Scientist: This site on an ArsR-family DNA-binding transcriptional regulator mixes greasy helical surfaces with charged side chains. How can a minibinder cover the former while accommodating the latter?

The target sequence is MTDQLTKVFAALADPTRRDMVARLSVADATVNELAAPYEVSVQAVSKHLKVLEDSGLVTRTREAQRRPVHLEDNVFDLMTKWIERYRQQAEERYQRLDAVLDTMDTDSSAAPATDSPENSRTGA

The starting binder is SEYREELARKIQTAANALNALASDIEEALKVMEPEDPEAIELSVLLRDAQSTASDFYELVEIMAQ

A model of the two together, with the target as the first chain:
Amino acid sequence: MTDQLTKVFAALADPTRRDMVARLSVADATVNELAAPYEVSVQAVSKHLKVLEDSGLVTRTREAQRRPVHLEDNVFDLMTKWIERYRQQAEERYQRLDAVLDTMDTDSSAAPATDSPENSRTGA
Amino acid sequence: SEYREELARKIQTAANALNALASDIEEALKVMEPEDPEAIELSVLLRDAQSTASDFYELVEIMAQ
């Protein structure tokens, strides 16, 4: 599990940070604009934004006068790729073990996953 | 908007991958000793994956409003 993956998990474990991400999905916003609806201090919102920024979920433009916060949605694509790679590597290892066991014990029904319902006759 | 729909799809895809990982871990844990250090690590990962998937689905739901 990468360090960034762990940070994204932690960043989105908080309901306020999830709401902030949802609002940033509509449009970029400044710290003041994000703080206004919650009636919380700008300092409190800035702490949440630091957590989001450290995870890579948002970036802040320091060179612009407004300093808007921008959502970086590529983190979710990266997360999906890491998870799928992990699963694939584990699946390949598991398949090799099953093949070895099958050659050693021809009577063993390797507790096969019960076949999925063969119900492909929707409407047919 | 198109952007919000694409973002929601990316988040949901990640949540679906987390749930699939959790299912794989549950399967692996069935054949491990409970006190195995690897089983303990996988149990933590399982809990984190399930919790995070739930958080991601909730985020998608908020975005659909």

Colleague: Its two helices lay hydrophobic residues against the target, with salt bridges alongside. All structures and binding effects here are computed, not measured. Each mutant is compared with its parent, the best design so far.

Scientist: Take methionine in place of the binder's Leu42, which grazes target Tyr86, and arginine in place of Phe56, which rests against target Leu12, Phe76 and Met79. Better or worse?

Colleague: Worse, by prediction, so the parent stays. Met42 still only grazes Tyr86, and Arg56 finds no steady partner. Trading a ring for a charge at a greasy patch is the likelier cause, though the substitutions come together.

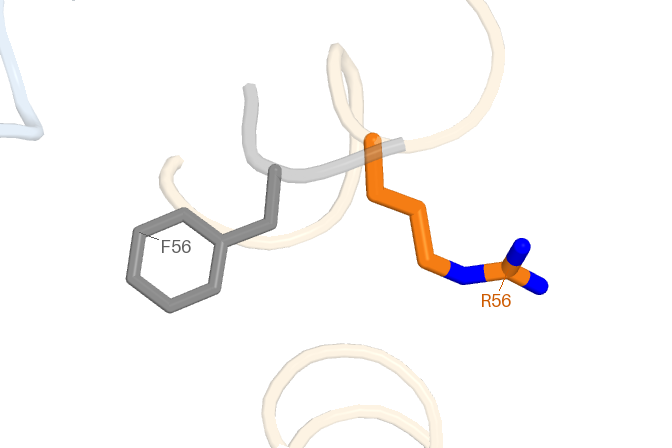
Arginine in place of Phe56, with the parent overlaid on the new pose; old side chains are gray, new ones orange and target residues blue, though none is near enough to draw here. Here and below, any dashes link polar atoms that lie close in one sampled model; the text goes by what most predictions agree on, which may be fewer bonds.

Scientist: Binder Leu21 lies against target Ile83, Tyr86 and Arg87. Does isoleucine in its place make binding less effective?

Colleague: Yes, far less in the model. Of those partners, Ile21 keeps only Arg87. Isoleucine is just as greasy but branches nearer the backbone, so shape probably matters here.

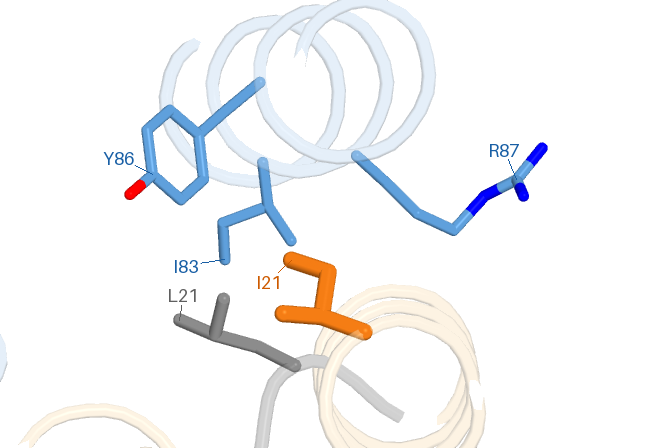
Isoleucine in place of Leu21, beside target Ile83, Tyr86 and Arg87.

Scientist: Suppose we put methionine in place of Ala17, which touches target Ile83, and aspartate in place of Leu59, which covers target Val21 and Ala22. Should we expect improvement?

Colleague: No, expect a steep decline, with no reliable binding pose. Methionine may crowd its site, or aspartate may bury an unpaired charge.

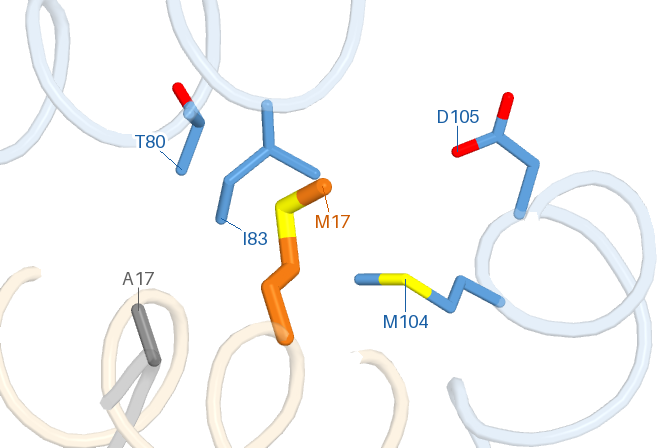
Methionine in place of Ala17, with target Thr80, Ile83, Met104 and Asp105.

Scientist: Leu18 contacts target Phe9 and Ile83, and Glu58 pairs with target Arg18. Is phenylalanine in place of Leu18, with glutamine in place of Glu58, a gain, a loss or neutral?

Colleague: A large predicted loss, with the binder's placement uncertain. The ring may be too bulky, and glutamine cannot form a salt bridge, but their effects can't be separated.

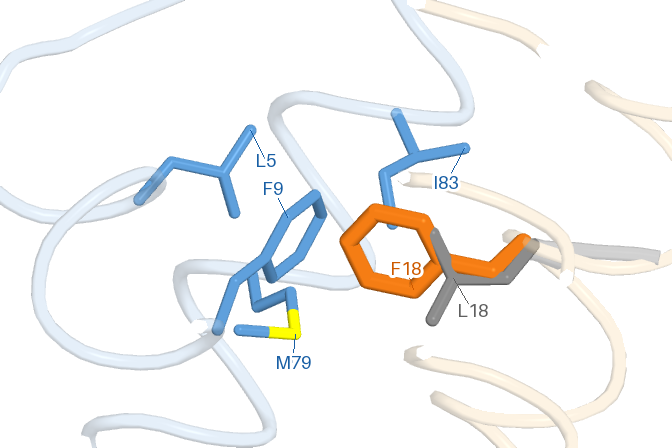
Phenylalanine in place of Leu18, overlaid on the parent's pose near target Leu5, Phe9, Met79 and Ile83.

Scientist: Should I expect a boost from glutamine in place of Tyr3, which leans on target Ser25, plus lysine in place of Leu21, the partner of target Ile83, Tyr86 and Arg87?

Colleague: No, a sharp drop is predicted, and no convincing complex emerges. Lysine would bring positive charge near Arg87, though losing the tyrosine ring could also contribute.

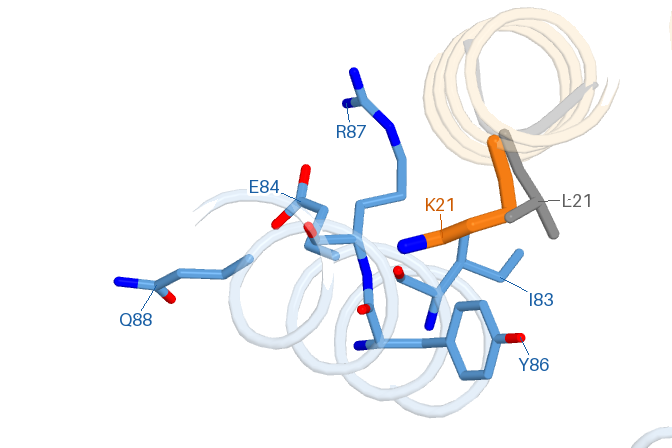
Lysine in place of Leu21, overlaid on the parent's pose near target Ile83, Tyr86 and Arg87.

Scientist: Arg4 hydrogen-bonds to target Ser25 and touches Val26. Would a mutant with isoleucine in place of Arg4 beat the parent?

Colleague: Probably not; it falls far short, without a dependable pose. This substitution comes alone, suggesting that arginine's reach or polar tip matters.

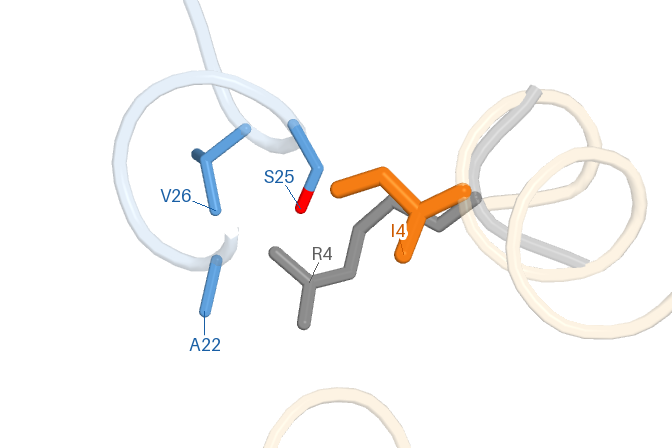
Isoleucine in place of Arg4, overlaid on the parent's pose near target Ala22, Ser25 and Val26.

Scientist: What about lysine in place of that same Arg4, with glutamate in place of Ala14, which has a backbone hydrogen bond with target Thr80? Better or worse?

Colleague: Much worse, apparently, and the model cannot settle on a pose. Lysine keeps the charge but changes the hydrogen-bonding geometry, while glutamate may not fit where the backbones approach. Either could be responsible.

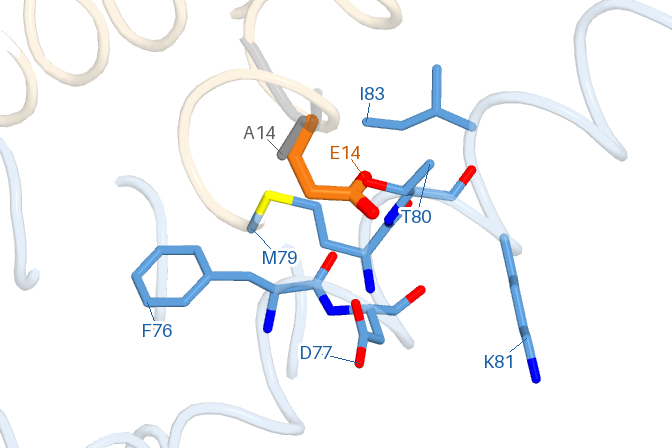
Glutamate in place of Ala14, overlaid on the parent's pose near target Phe76, Asp77 and Thr80.

Scientist: Does proline in place of Arg4, by target Ser25, with lysine in place of Leu21, by target Ile83, make the binder less effective?

Colleague: Yes, far less by prediction, again without a credible pose. Proline can disrupt a helix, and both positions have already proved sensitive to substitutions made alone.

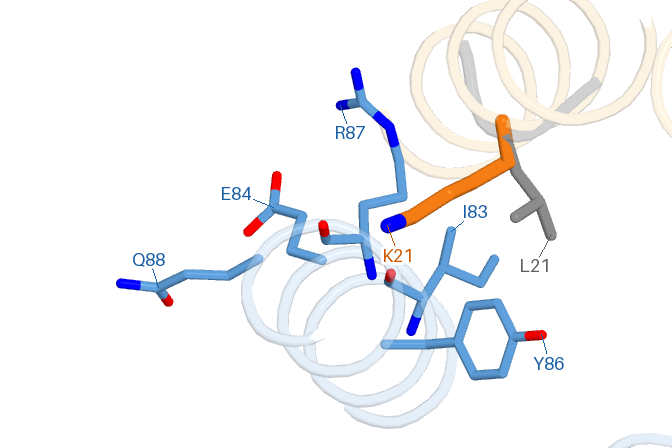
Lysine in place of Leu21, with this mutant overlaid on the parent's pose near target Ile83, Tyr86 and Arg87.

Scientist: Met63 rests on target Ala22 and Ser25. If we introduce arginine in its place, should the binder improve?

Colleague: Yes, improvement is expected, and this becomes the parent. Arg63 only brushes Ser25. Meanwhile binder Arg4 and Leu7 leave Ser25, and binder Tyr3 gains hydrogen bonds to target His70 and the Asp73 backbone. Those Tyr3 bonds also appear in the poorer Met42 and Arg56 mutant, so the contacts don't fully explain the gain.

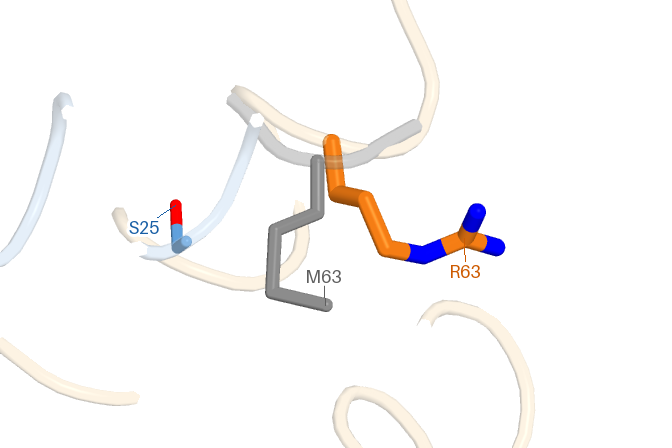
Arginine in place of Met63, near target Ser25, with the previous binder overlaid on the new pose.

Scientist: Tyr3 now engages target His70, Leu71 and Asp73, and Ile11 touches target Phe76. How would you label arginine in place of Tyr3 with tryptophan in place of Ile11?

Colleague: A heavy computed loss, with no trustworthy pose. Arginine may not reproduce the tyrosine's fit, or tryptophan may crowd Phe76.

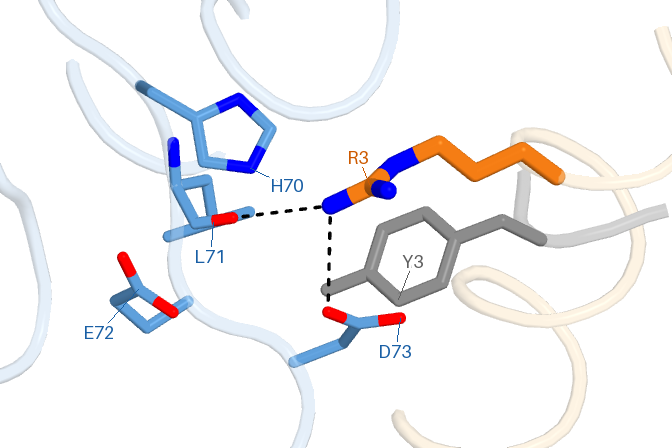
Arginine in place of Tyr3, with target His70, Leu71, Glu72 and Asp73.

Scientist: Lys10 forms salt bridges with target Asp73 and Asp77, while Ala49 skims target Phe9. Should alanine in place of Lys10 and serine in place of Ala49 boost binding?

Colleague: No, expect a large decline, with the pose in doubt. Removing the aspartates' positive partner seems the likelier cause, although serine's share is unknown.

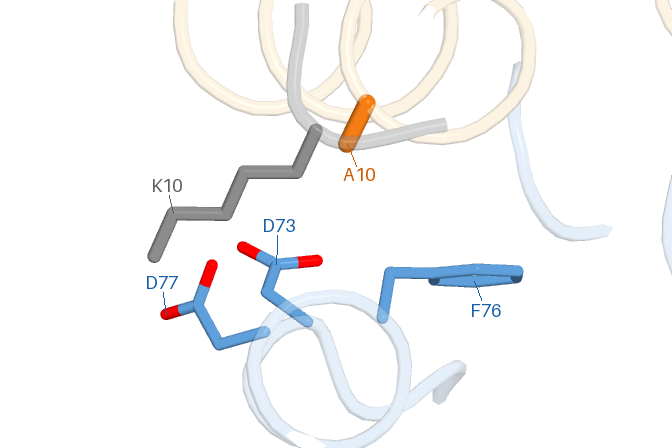
Alanine in place of Lys10, with target Asp73, Phe76 and Asp77.

Scientist: Ala14 now touches target Phe76 as well as bonding with Thr80. Would histidine in its place beat the parent?

Colleague: Probably not; it trails badly and has no well-defined placement. As with glutamate, there seems to be too little room.

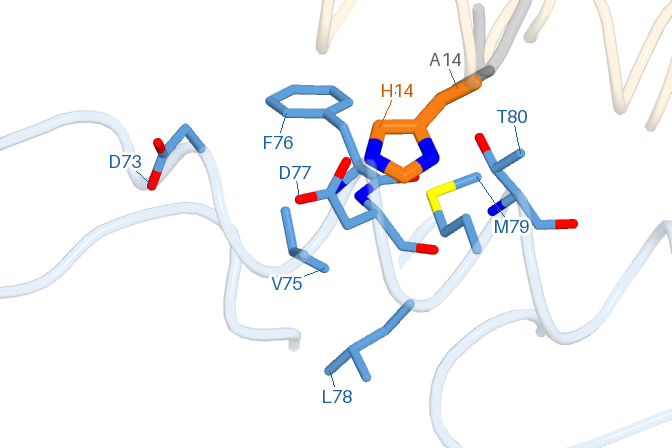
Histidine in place of Ala14, overlaid on the parent's pose near target Phe76, Asp77, Met79 and Thr80.

Scientist: Ala17 sits against target Thr80 and Ile83. Is binding better or worse with leucine in its place?

Colleague: Far worse, in the prediction. Leu17 also reaches target Glu84, but binder Ala14 loses its hold on Phe76 and Thr80, and binder Leu45 leaves target Phe9. The longer side chain may prop the helices apart.

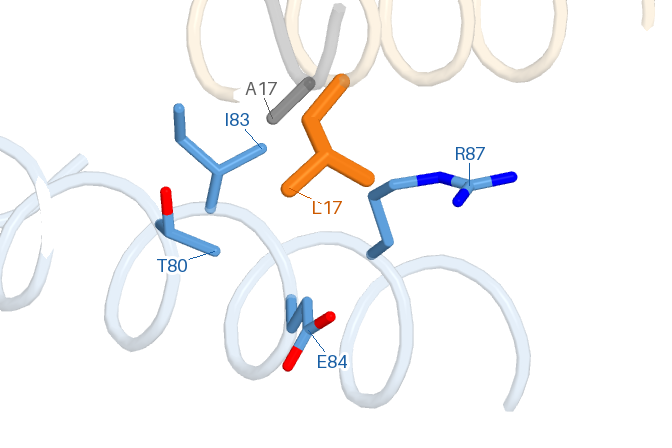
Leucine in place of Ala17, with target Thr80, Ile83, Glu84 and Arg87.

Scientist: Does valine in place of Ala17, at that same Thr80 and Ile83 patch, make binding less effective?

Colleague: No, it is predicted to be about equally effective, and the parent keeps alanine. Val17 reaches Glu84 too, without disturbing other contacts. The gap apparently tolerates a short branch, but nothing as long as leucine or perhaps methionine.

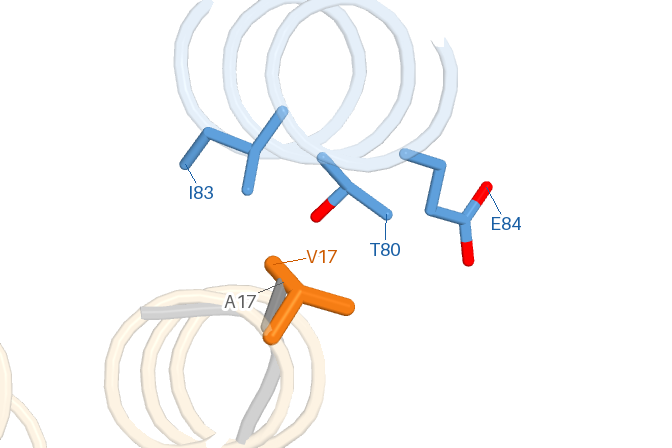
Valine in place of Ala17, with target Thr80, Ile83 and Glu84.

Scientist: Should we expect improvement from glutamine in place of both Ile11, on target Phe76, and Leu21, on target Ile83, Tyr86 and Arg87?

Colleague: No, expect a major decline, and no firm pose. Polar amides probably suit these largely greasy surfaces poorly, though neither substitution is isolated.

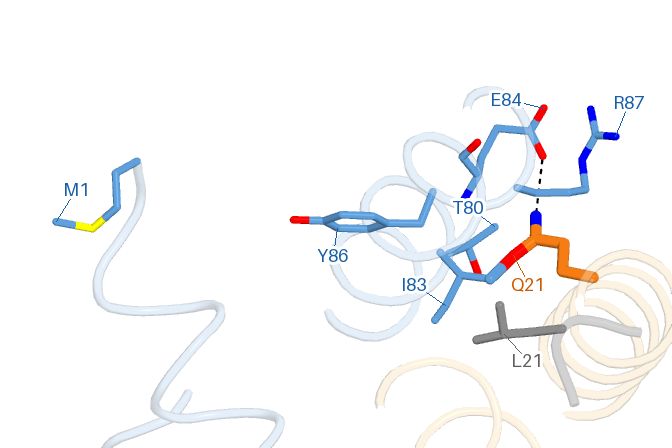
Glutamine in place of Leu21, with target Ile83, Tyr86 and Arg87.

Scientist: Consider tryptophan in place of Phe56, against target Leu12, Phe76 and Met79. Gain, loss or neutral?

Colleague: A predicted loss. Trp56 keeps those partners and adds target Val8, while binder Ala17 slips off Thr80. Together with the arginine mutant, that suggests a patch best matched by phenylalanine's size and nonpolar character.

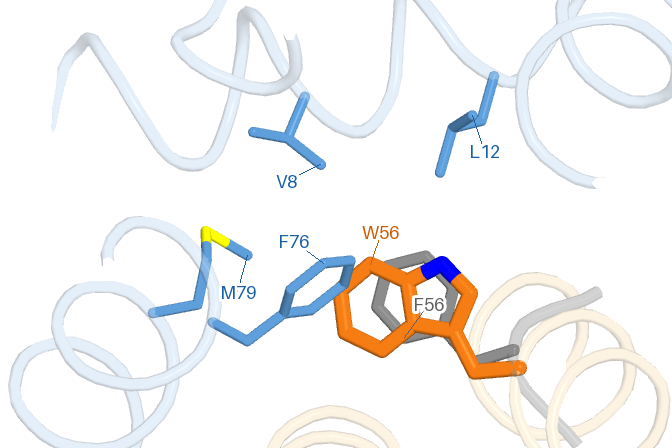
Tryptophan in place of Phe56, with target Val8, Leu12, Phe76 and Met79.

Scientist: Leu7 nestles against target Leu71, Asp73 and Phe76. Should serine in its place give a boost?

Colleague: No, a steep fall is expected. Ser7 hydrogen-bonds to Asp73 but abandons Leu71 and Phe76, and binder Tyr3 loses its bonds to His70 and Asp73. The new polar contact evidently cannot replace hydrophobic packing.

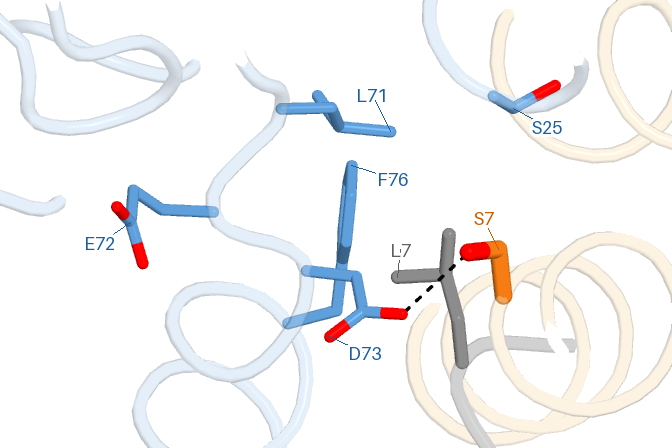
Serine in place of Leu7, with target Leu71, Asp73 and Phe76.

Scientist: Glu6 sits near the like-charged target Asp73, and Asp55 now only skims target Leu12 and Arg18. Would arginine in place of Glu6, with phenylalanine in place of Asp55, beat the parent?

Colleague: Most likely, yes, and both are kept. Arg6 forms a salt bridge with Asp73, and Phe55 lies against target Leu12, Arg18 and Val21. Relieving repulsion and covering greasy surface could both help, so neither gets sole credit.

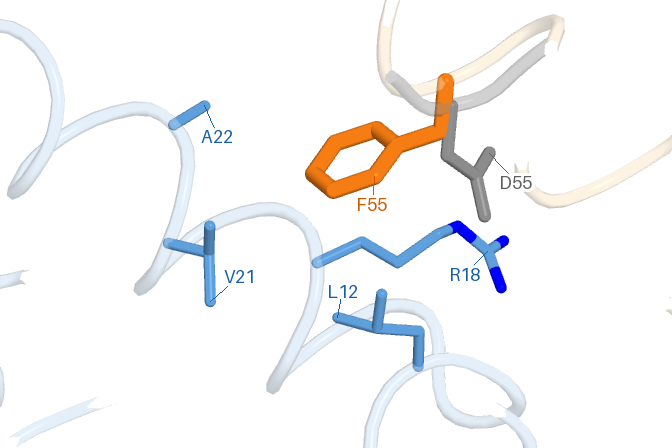
Phenylalanine in place of Asp55, with target Leu12, Arg18, Val21 and Ala22.

Scientist: Which design is best overall?

Colleague: That one, carrying Arg6, Phe55 and Arg63. It is predicted to bind far better than the starting design, with a confidently modelled interface.

Its sequence is SEYRERLARKIQTAANALNALASDIEEALKVMEPEDPEAIELSVLLRDAQSTASFFYELVEIRAQ

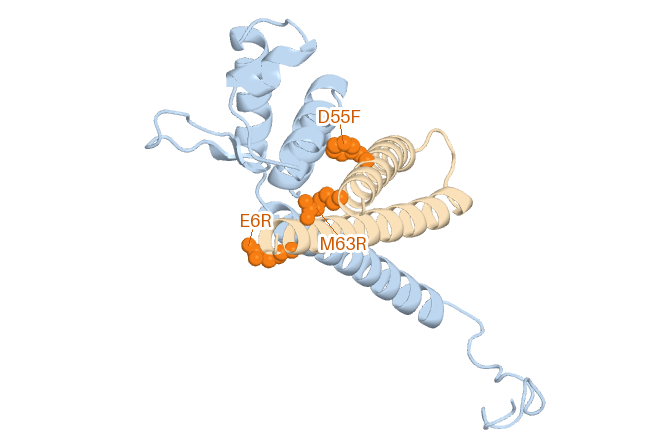
The final complex, with the target pale blue, the binder pale orange and side chains that differ from the start as orange spheres.

Scientist: So what does this target want from a binder?

Colleague: The predictions favor well-fitted hydrophobic residues: binder Leu7 and Ile11 on target Phe76, Leu18 on Phe9, Leu21 on Ile83 and Tyr86, and Phe55, Phe56 and Leu59 across Leu12, Met79 and Val21. The evidence is clearest for Leu7, Leu21 and Phe56, each substituted alone. Position 14 seems to need alanine, and position 17 alanine or valine.

Around that core, they favor binder Arg6 and Lys10 facing target Asp73 and Asp77, Tyr3 bonding to His70, and Arg4, which ends up paired with target Asp28. Binder Asp24 pairs with target Arg87, and arginine outdoes methionine at 63. Avoid polar or charged residues on the greasy patches, extra bulk where the helices come close, and like charges side by side.